# A nanobody against a NifX-family protein

The surface this nanobody covers consists of a helix, the strand and loop residues beside it, and the target's C-terminal tail. It mixes exposed hydrophobic side chains with charged ones. The target is a predicted Fe-Mo cluster-binding protein of the NifX family, from an unclassified Butyrivibrio.

Target sequence: MKYQVALASYSGENIDLHFGRCVKFLIAEITDNANWEYVDEIDTGLACNGGCDHENIEAVAEKISHCKYALSARIGPGAARILLSKGIKALEIENEIDQAIEKLMIYDRARSDRAVVENT

Starting nanobody: QVQLVESGGGLVQPGGSLRLSCAASGFTVSDSYMTWVRQAPGKGPEWIAVIFDGNFEIRTDSTKGRFTISRDNAKNTLYLQMTSLKPEDTALYYCAKIRIIKGRLIILYRGPGTQVTVSS

Predicted starting complex, target first:
Amino acid sequence: MKYQVALASYSGENIDLHFGRCVKFLIAEITDNANWEYVDEIDTGLACNGGCDHENIEAVAEKISHCKYALSARIGPGAARILLSKGIKALEIENEIDQAIEKLMIYDRARSDRAVVENT
Amino acid sequence: QVQLVESGGGLVQPGGSLRLSCAASGFTVSDSYMTWVRQAPGKGPEWIAVIFDGNFEIRTDSTKGRFTISRDNAKNTLYLQMTSLKPEDTALYYCAKIRIIKGRLIILYRGPGTQVTVSS
């Protein structure tokens, strides 16, 4: 099982951008909710330039429409709804990218599988 | 020495509400990944919700909208607010400190649990 996630990152190390201020998204591919790797970078342009208008947000969403998720430090509820209408679930996770993807894997399992705990 | 002690369970009628508490000592809840797990008779343990360091939380779909995980950092206490309780929610409920390894929840410490029984 594989899916892709768009990462709003200026540093390349952290999820550190507001969705509307991100001009280039890093794309990661997650396999079996266990491993991940970078697979692409997508230049989208700004969703919010002086204001967050619906058409600009849709343009960004279209360019990352193959992603199941979009991670940013912040995203407005209007923009999140537009992403969702394109099949993209927006999550606010401000962490190092490794940690953010680990949280995403738990989120994705909670939506698709029955939650089972393991003892060590 | 780590200790977790749950309270707030009991017998409640269908449609009722309960708030479970989990008092922690020996570590700081706000710096930890914490979960609530339930185990019904004859079934394996099922995690219900996870709260991460900070206020990011994930809930499973089976209880989405009815159960809310939260914490009080000043009291070093984790909570589970349960509403619209159903007979199938009857289980032993316990809190746990966890870590995540390759997208899986691993229990490090748990409490003895508090029984919730939903019956007419």

All structures and binding outcomes here are computed, not measured. Numbering runs sequentially along each chain and follows no antibody scheme.

In the starting model, the binder's CDR2 lies against the helix: F52 touches target K103 and I106, and I58 touches target I106 and Y107. Framework residues V37, P45 and W47 gather around target V117 in the tail, while CDR3 pairs its backbone with target E118. Each variant is made from, and compared with, the best design so far, called the incumbent.

## I100V and R104L

Relative to the starting design, this pair is likely beneficial for predicted binding. In CDR3, the smaller V100 keeps its contact with target I106 and also touches target E102. Binder L104 still rests against target R109, giving up a salt bridge to target E118 but no longer placing two positive charges together. Either change could be responsible, and both are carried forward.

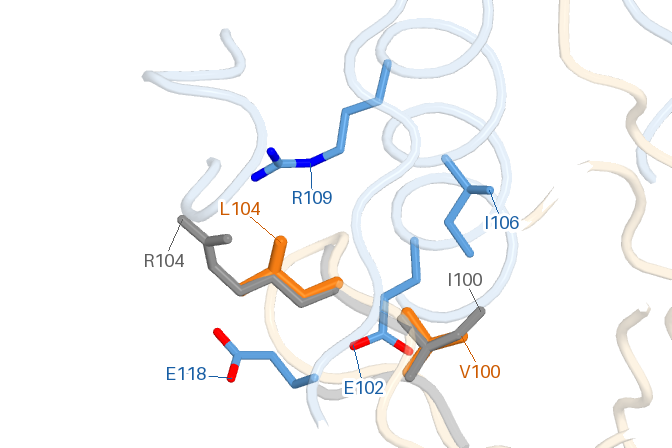
R104L and I100V near target E102, I106, R109 and E118, with old side chains gray, new ones orange and target residues blue. Only one of the repeated predictions is pictured each time, with dashes for its possible hydrogen bonds; only those that persist from model to model count as bonds in the text.

## I58F

Here is the call for I58F: predicted binding is down. The CDR2 isoleucine fits against target I106 and Y107, whereas the phenylalanine variant cannot be placed reliably. Both residues are hydrophobic, so the ring's size or shape is the probable difficulty. The incumbent stays.

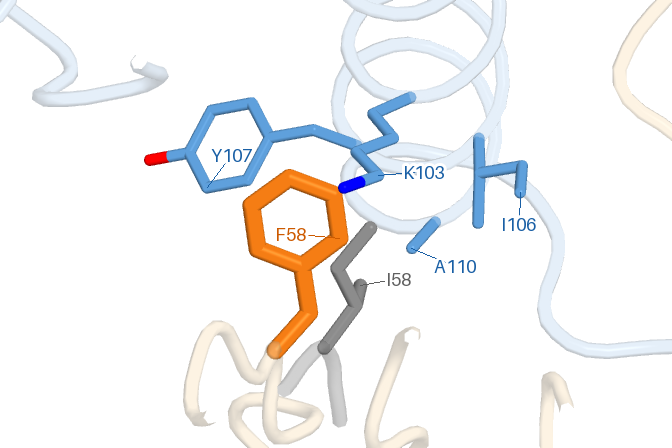
I58F beside target K103, I106, Y107 and A110.

## G103S and L105I

The expectation is that these CDR3 changes weaken binding. In the incumbent, the G103 backbone hydrogen-bonds to target R109, while L105 touches target I106 and pairs its backbone with target E118. The variant's position is uncertain. Serine may restrict the turn, or isoleucine's branch near the backbone may disturb packing. Neither is kept.

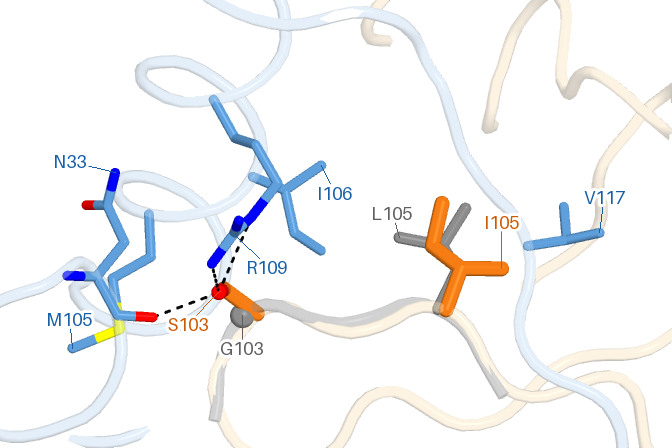
G103S and L105I among target N33, M105, I106, R109 and V117.

## F52R and D53N

Benchmarked against the incumbent, this variant ranks far lower for predicted binding. Binder F52 had covered target K103 and I106, and binder D53 had formed a salt bridge with that lysine. No dependable arrangement emerges afterward. Together the changes remove an aromatic surface and make CDR2 more positive beside a positive residue, a plausible mismatch. Both are dropped.

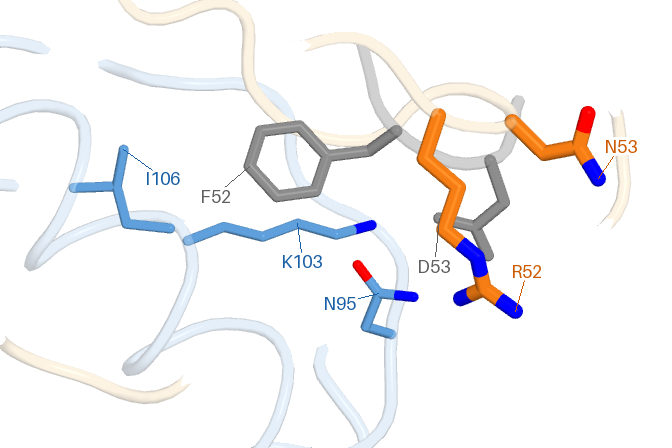
F52R and D53N, laid onto the earlier design's pose, near target N95, K103 and I106.

## F52W and K102M

This pair is predicted to be strongly unfavorable for binding. Tryptophan enlarges the ring facing target K103 and I106, while methionine removes the charge from a CDR3 residue touching target A34. The model no longer settles on a binding geometry. Both variants that replace binder F52 fare badly, hinting that phenylalanine fits well, though each carries a second change. The incumbent stands.

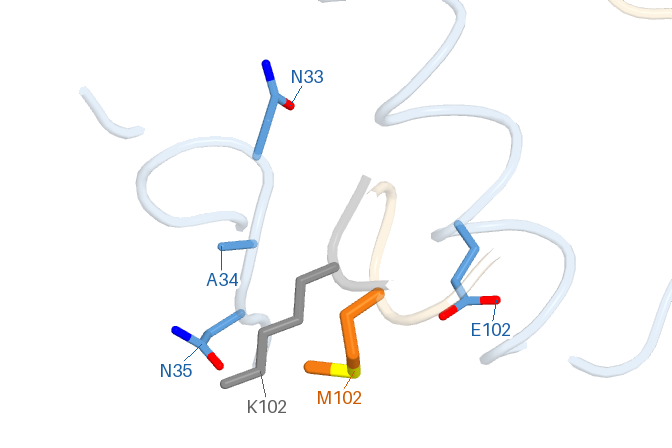
K102M, superimposed on the earlier design's pose, with target N33, A34, N35 and E102.

## D53S and I107P

Relative to the incumbent, these changes are likely very detrimental to modelled binding. Serine cannot keep the salt bridge from binder D53 to target K103. In CDR3, I107 had touched target V117 and made backbone hydrogen bonds to target E118 and T120. Proline has no backbone NH and could break this pairing, although the variant's structure is too uncertain to confirm it. Neither change is retained.

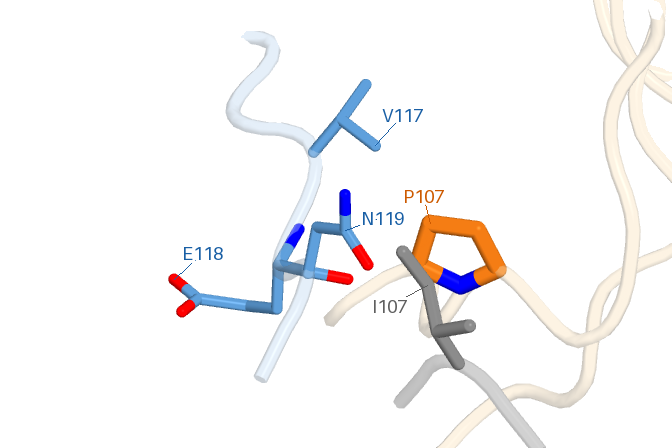
I107P alongside target V117, E118 and N119.

## K102R

The call for K102R is that predicted binding is essentially flat. Arginine preserves the contact with target A34 and adds a hydrogen bond to target N35 and a backbone hydrogen bond to target E102. Extra polar contacts need not help, perhaps because they replace similar bonds to water. The incumbent keeps lysine.

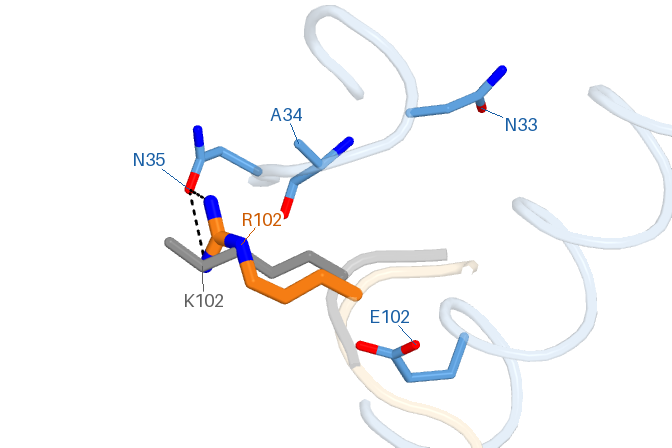
K102R next to target N33, A34, N35 and E102.

## G54D

The expectation is that G54D greatly strengthens binding. This CDR2 glycine had no consistent contact with the target. Aspartate hydrogen-bonds to target N95 and forms a salt bridge with target K103, while binder D53 loses its own bridge to that lysine.

The salt bridge has thus moved by one residue, which suggests that position 54 presents a carboxylate in a better geometry. As the only change, G54D earns the credit and enters the incumbent.

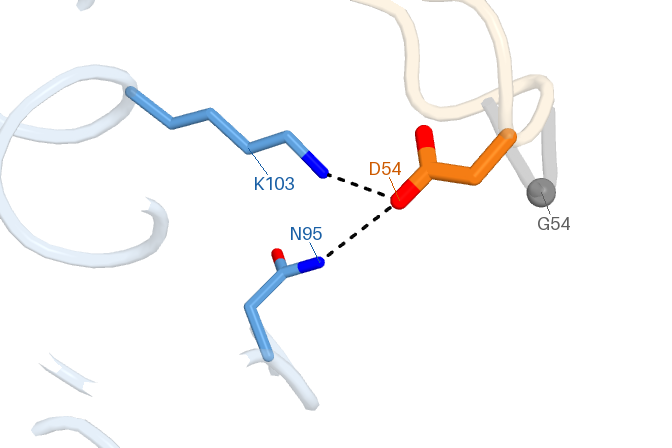
G54D with target N95 and K103.

## G103S and L104S

Benchmarked against the new incumbent, this variant ranks about equally for predicted binding. Binder S103 touches target N33, M105 and I106, and hydrogen-bonds to target R109 and the N33 backbone. Binder S104 exchanges packing against target R109 for a hydrogen bond. Elsewhere, binder T60 meets target A115 and binder K102 hydrogen-bonds to target N35.

These contacts bring no net gain, and the serines are not kept. Since S103 is tolerated here, L105I becomes the likelier cause of the earlier decline, though the backgrounds differ.

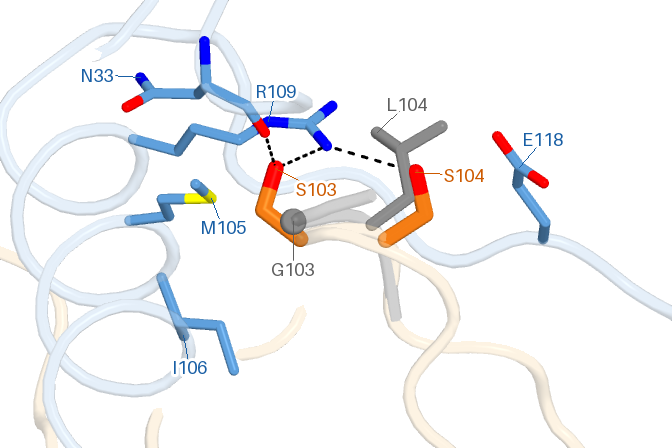
G103S and L104S amid target N33, M105, I106, R109 and E118.

## F56Y and L105W

This combination is computed to be highly unfavorable for binding. In the incumbent, F56 of CDR2 lies on target I93 and K103, and L105 contacts target I106, its backbone now paired with target V117. The variant has no trustworthy placement. The added hydroxyl may be costly to bury, or the indole may be too large. Both changes are discarded.

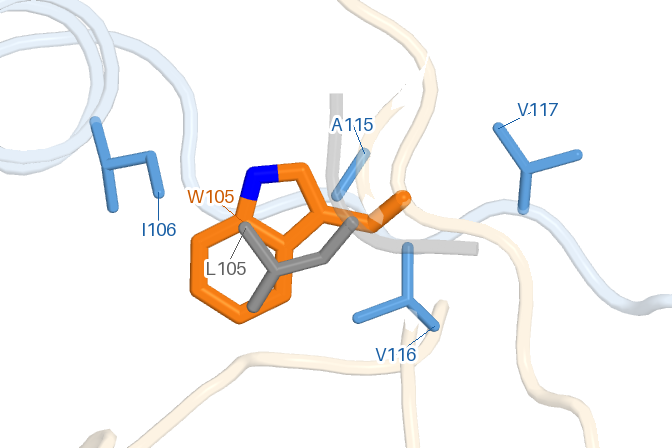
L105W, overlaid on the earlier design's pose, near target I106, A115, V116 and V117.

## L105Y

Relative to the incumbent, L105Y is likely very detrimental to predicted binding. Leucine sits between target I106 on the helix and V117 on the tail, and with tyrosine the complex becomes uncertain. This single change isolates the position. Together with the isoleucine and tryptophan variants, it suggests a space suited to leucine's particular shape. Leucine stays.

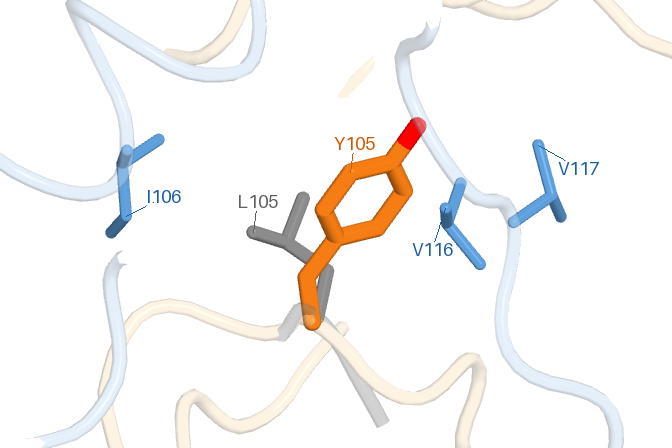
L105Y beside target I106, V116 and V117.

## I101D and L104R

For this pair, the call is that predicted binding is up. Binder I101 had no steady partner, and D101 only grazes target E102. Restoring binder R104 recovers the salt bridge to target E118, along with the like charge beside target R109. The backbones of binder K102 and G103 gain hydrogen bonds to target E102, and binder T60 meets target A115.

Aspartate may act indirectly on the loop's shape or charge, but its contacts do not explain the gain. Position 104 has now changed in both directions within improved pairs, so neither residue is shown to be superior. Both changes join the incumbent.

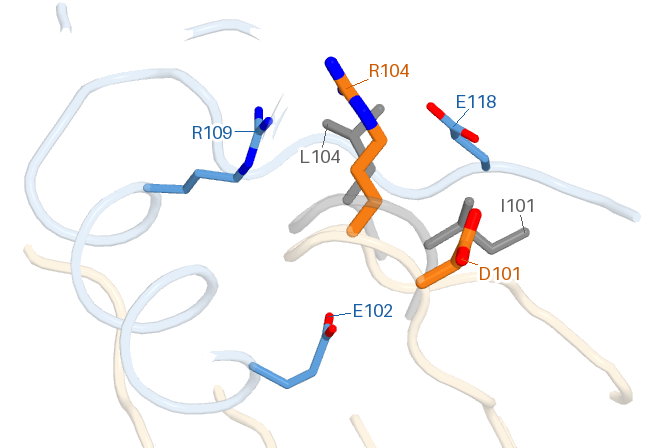
L104R and I101D near target E102, R109 and E118.

## I58R

I58R is expected to weaken binding severely. It puts a long, charged side chain where isoleucine meets target I106 and Y107, and the model finds no convincing complex. Read with I58F, this suggests that the site prefers a compact aliphatic group. The incumbent keeps I58.

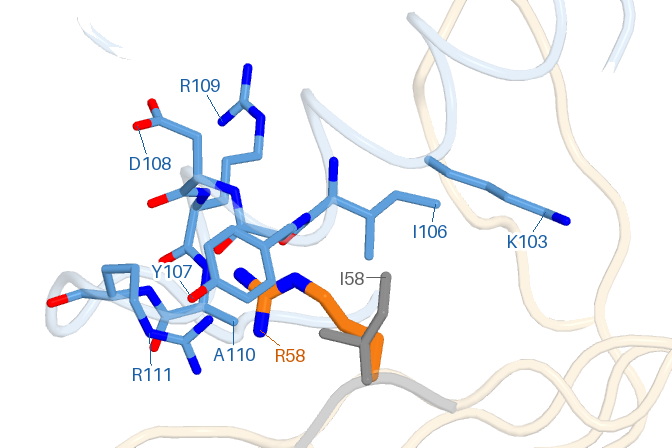
I58R, laid onto the earlier design's pose, with target K103 and I106 through R111.

## Y33N and G103Y

Set against the incumbent, this variant ranks much lower for computed binding. Y33 in CDR1 has no persistent target contact, while the backbone of binder G103 bonds to target E102 and R109. The variant cannot be positioned with confidence. Tyrosine may overfill a turn that can accept serine, or losing Y33 may unsettle the binder's own loops. Neither change is adopted.

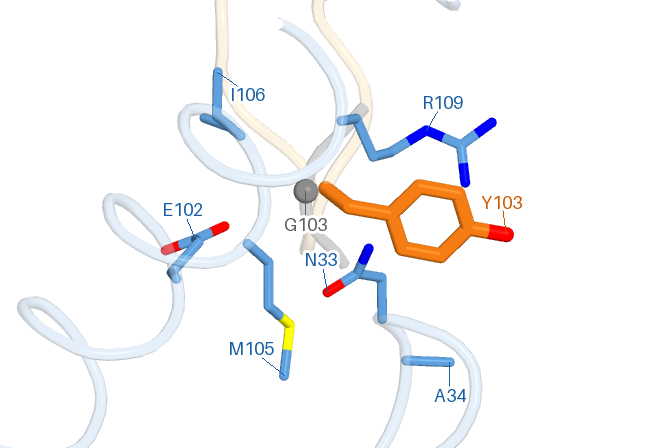
G103Y among target N33, A34, E102, M105, I106 and R109.

## K102V and I106T

These CDR3 changes are predicted to be very unfavorable for binding. Binder V102 retains the contact with target A34 and the backbone bond to target E102. Binder T106 still touches target T120 and adds target E118, while binder R104 loses its salt bridge to E118. Earlier incumbents managed without that bridge, so the contacts do not readily explain so large a drop. The incumbent is unchanged.

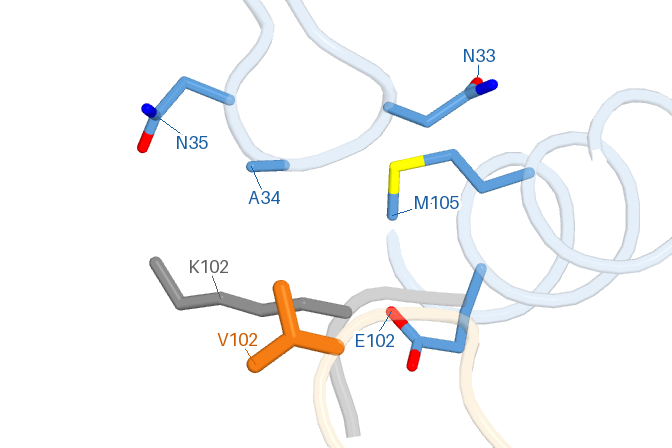
K102V near target N33, A34, N35, E102 and M105.

## V100K and I106Y

Relative to the incumbent, this pair is likely to be highly detrimental to modelled binding. Binder V100 had nestled against target E102 and I106, and the binder's own I106 against target T120. No reliable geometry remains. Lysine may suit the hydrophobic helix face poorly despite the nearby glutamate, or tyrosine may crowd the tail. Neither is carried forward.

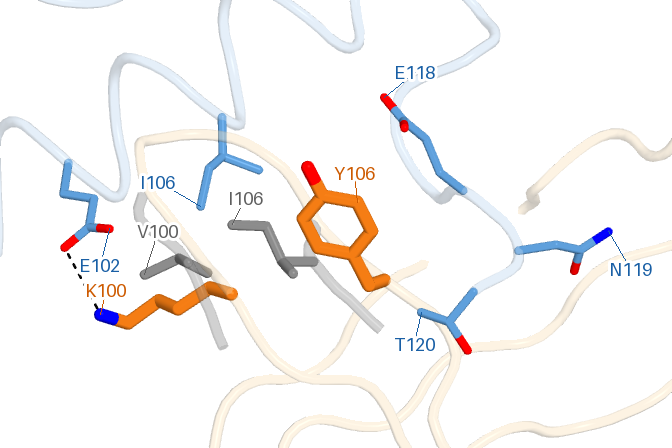
I106Y and V100K with target E102, I106, E118, N119 and T120.

## The resulting design

The best design overall is the incumbent formed by I101D and L104R. It differs from the start by G54D, I100V and I101D, ranks far higher for predicted binding, and has a confidently modelled interface.

Final nanobody: QVQLVESGGGLVQPGGSLRLSCAASGFTVSDSYMTWVRQAPGKGPEWIAVIFDDNFEIRTDSTKGRFTISRDNAKNTLYLQMTSLKPEDTALYYCAKIRVDKGRLIILYRGPGTQVTVSS

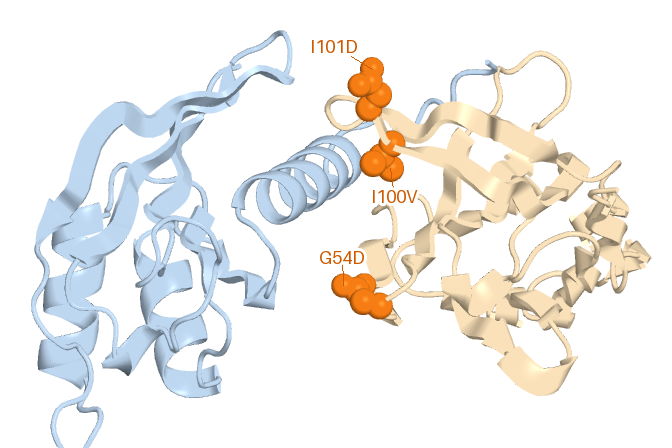
The whole final complex, with the target pale blue, the binder pale orange and side chains that differ from the start as orange spheres.

## What this target wants from a binder

The predictions favor a closely fitted hydrophobic cover over target I106, supplied by binder W47, F52, I58, V100 and L105. Single changes support isoleucine at 58 and leucine at 105, while the case for phenylalanine at 52 and 56 and a small aliphatic residue at 100 rests on paired changes. Beside this patch, the clearest gain comes from aspartate at binder 54, facing target K103.

Along the tail, the favored models enclose target V117 with framework residues and pair the backbones of binder L105 and I107 with target E118. Framework D61 adds a salt bridge to target R111, though no variant tests it. There is more freedom in the CDR3 turn, which accepts lysine or arginine at 102, glycine or serine at 103, and arginine, leucine or serine at 104 in the combinations tried.

The predictions argue against aromatic bulk at binder 58 or 105 and against arginine at 58. With less certainty, they also discourage proline at 107, a large residue at 103, lysine at 100, and replacing the binder's I106 or the positive charge at 102.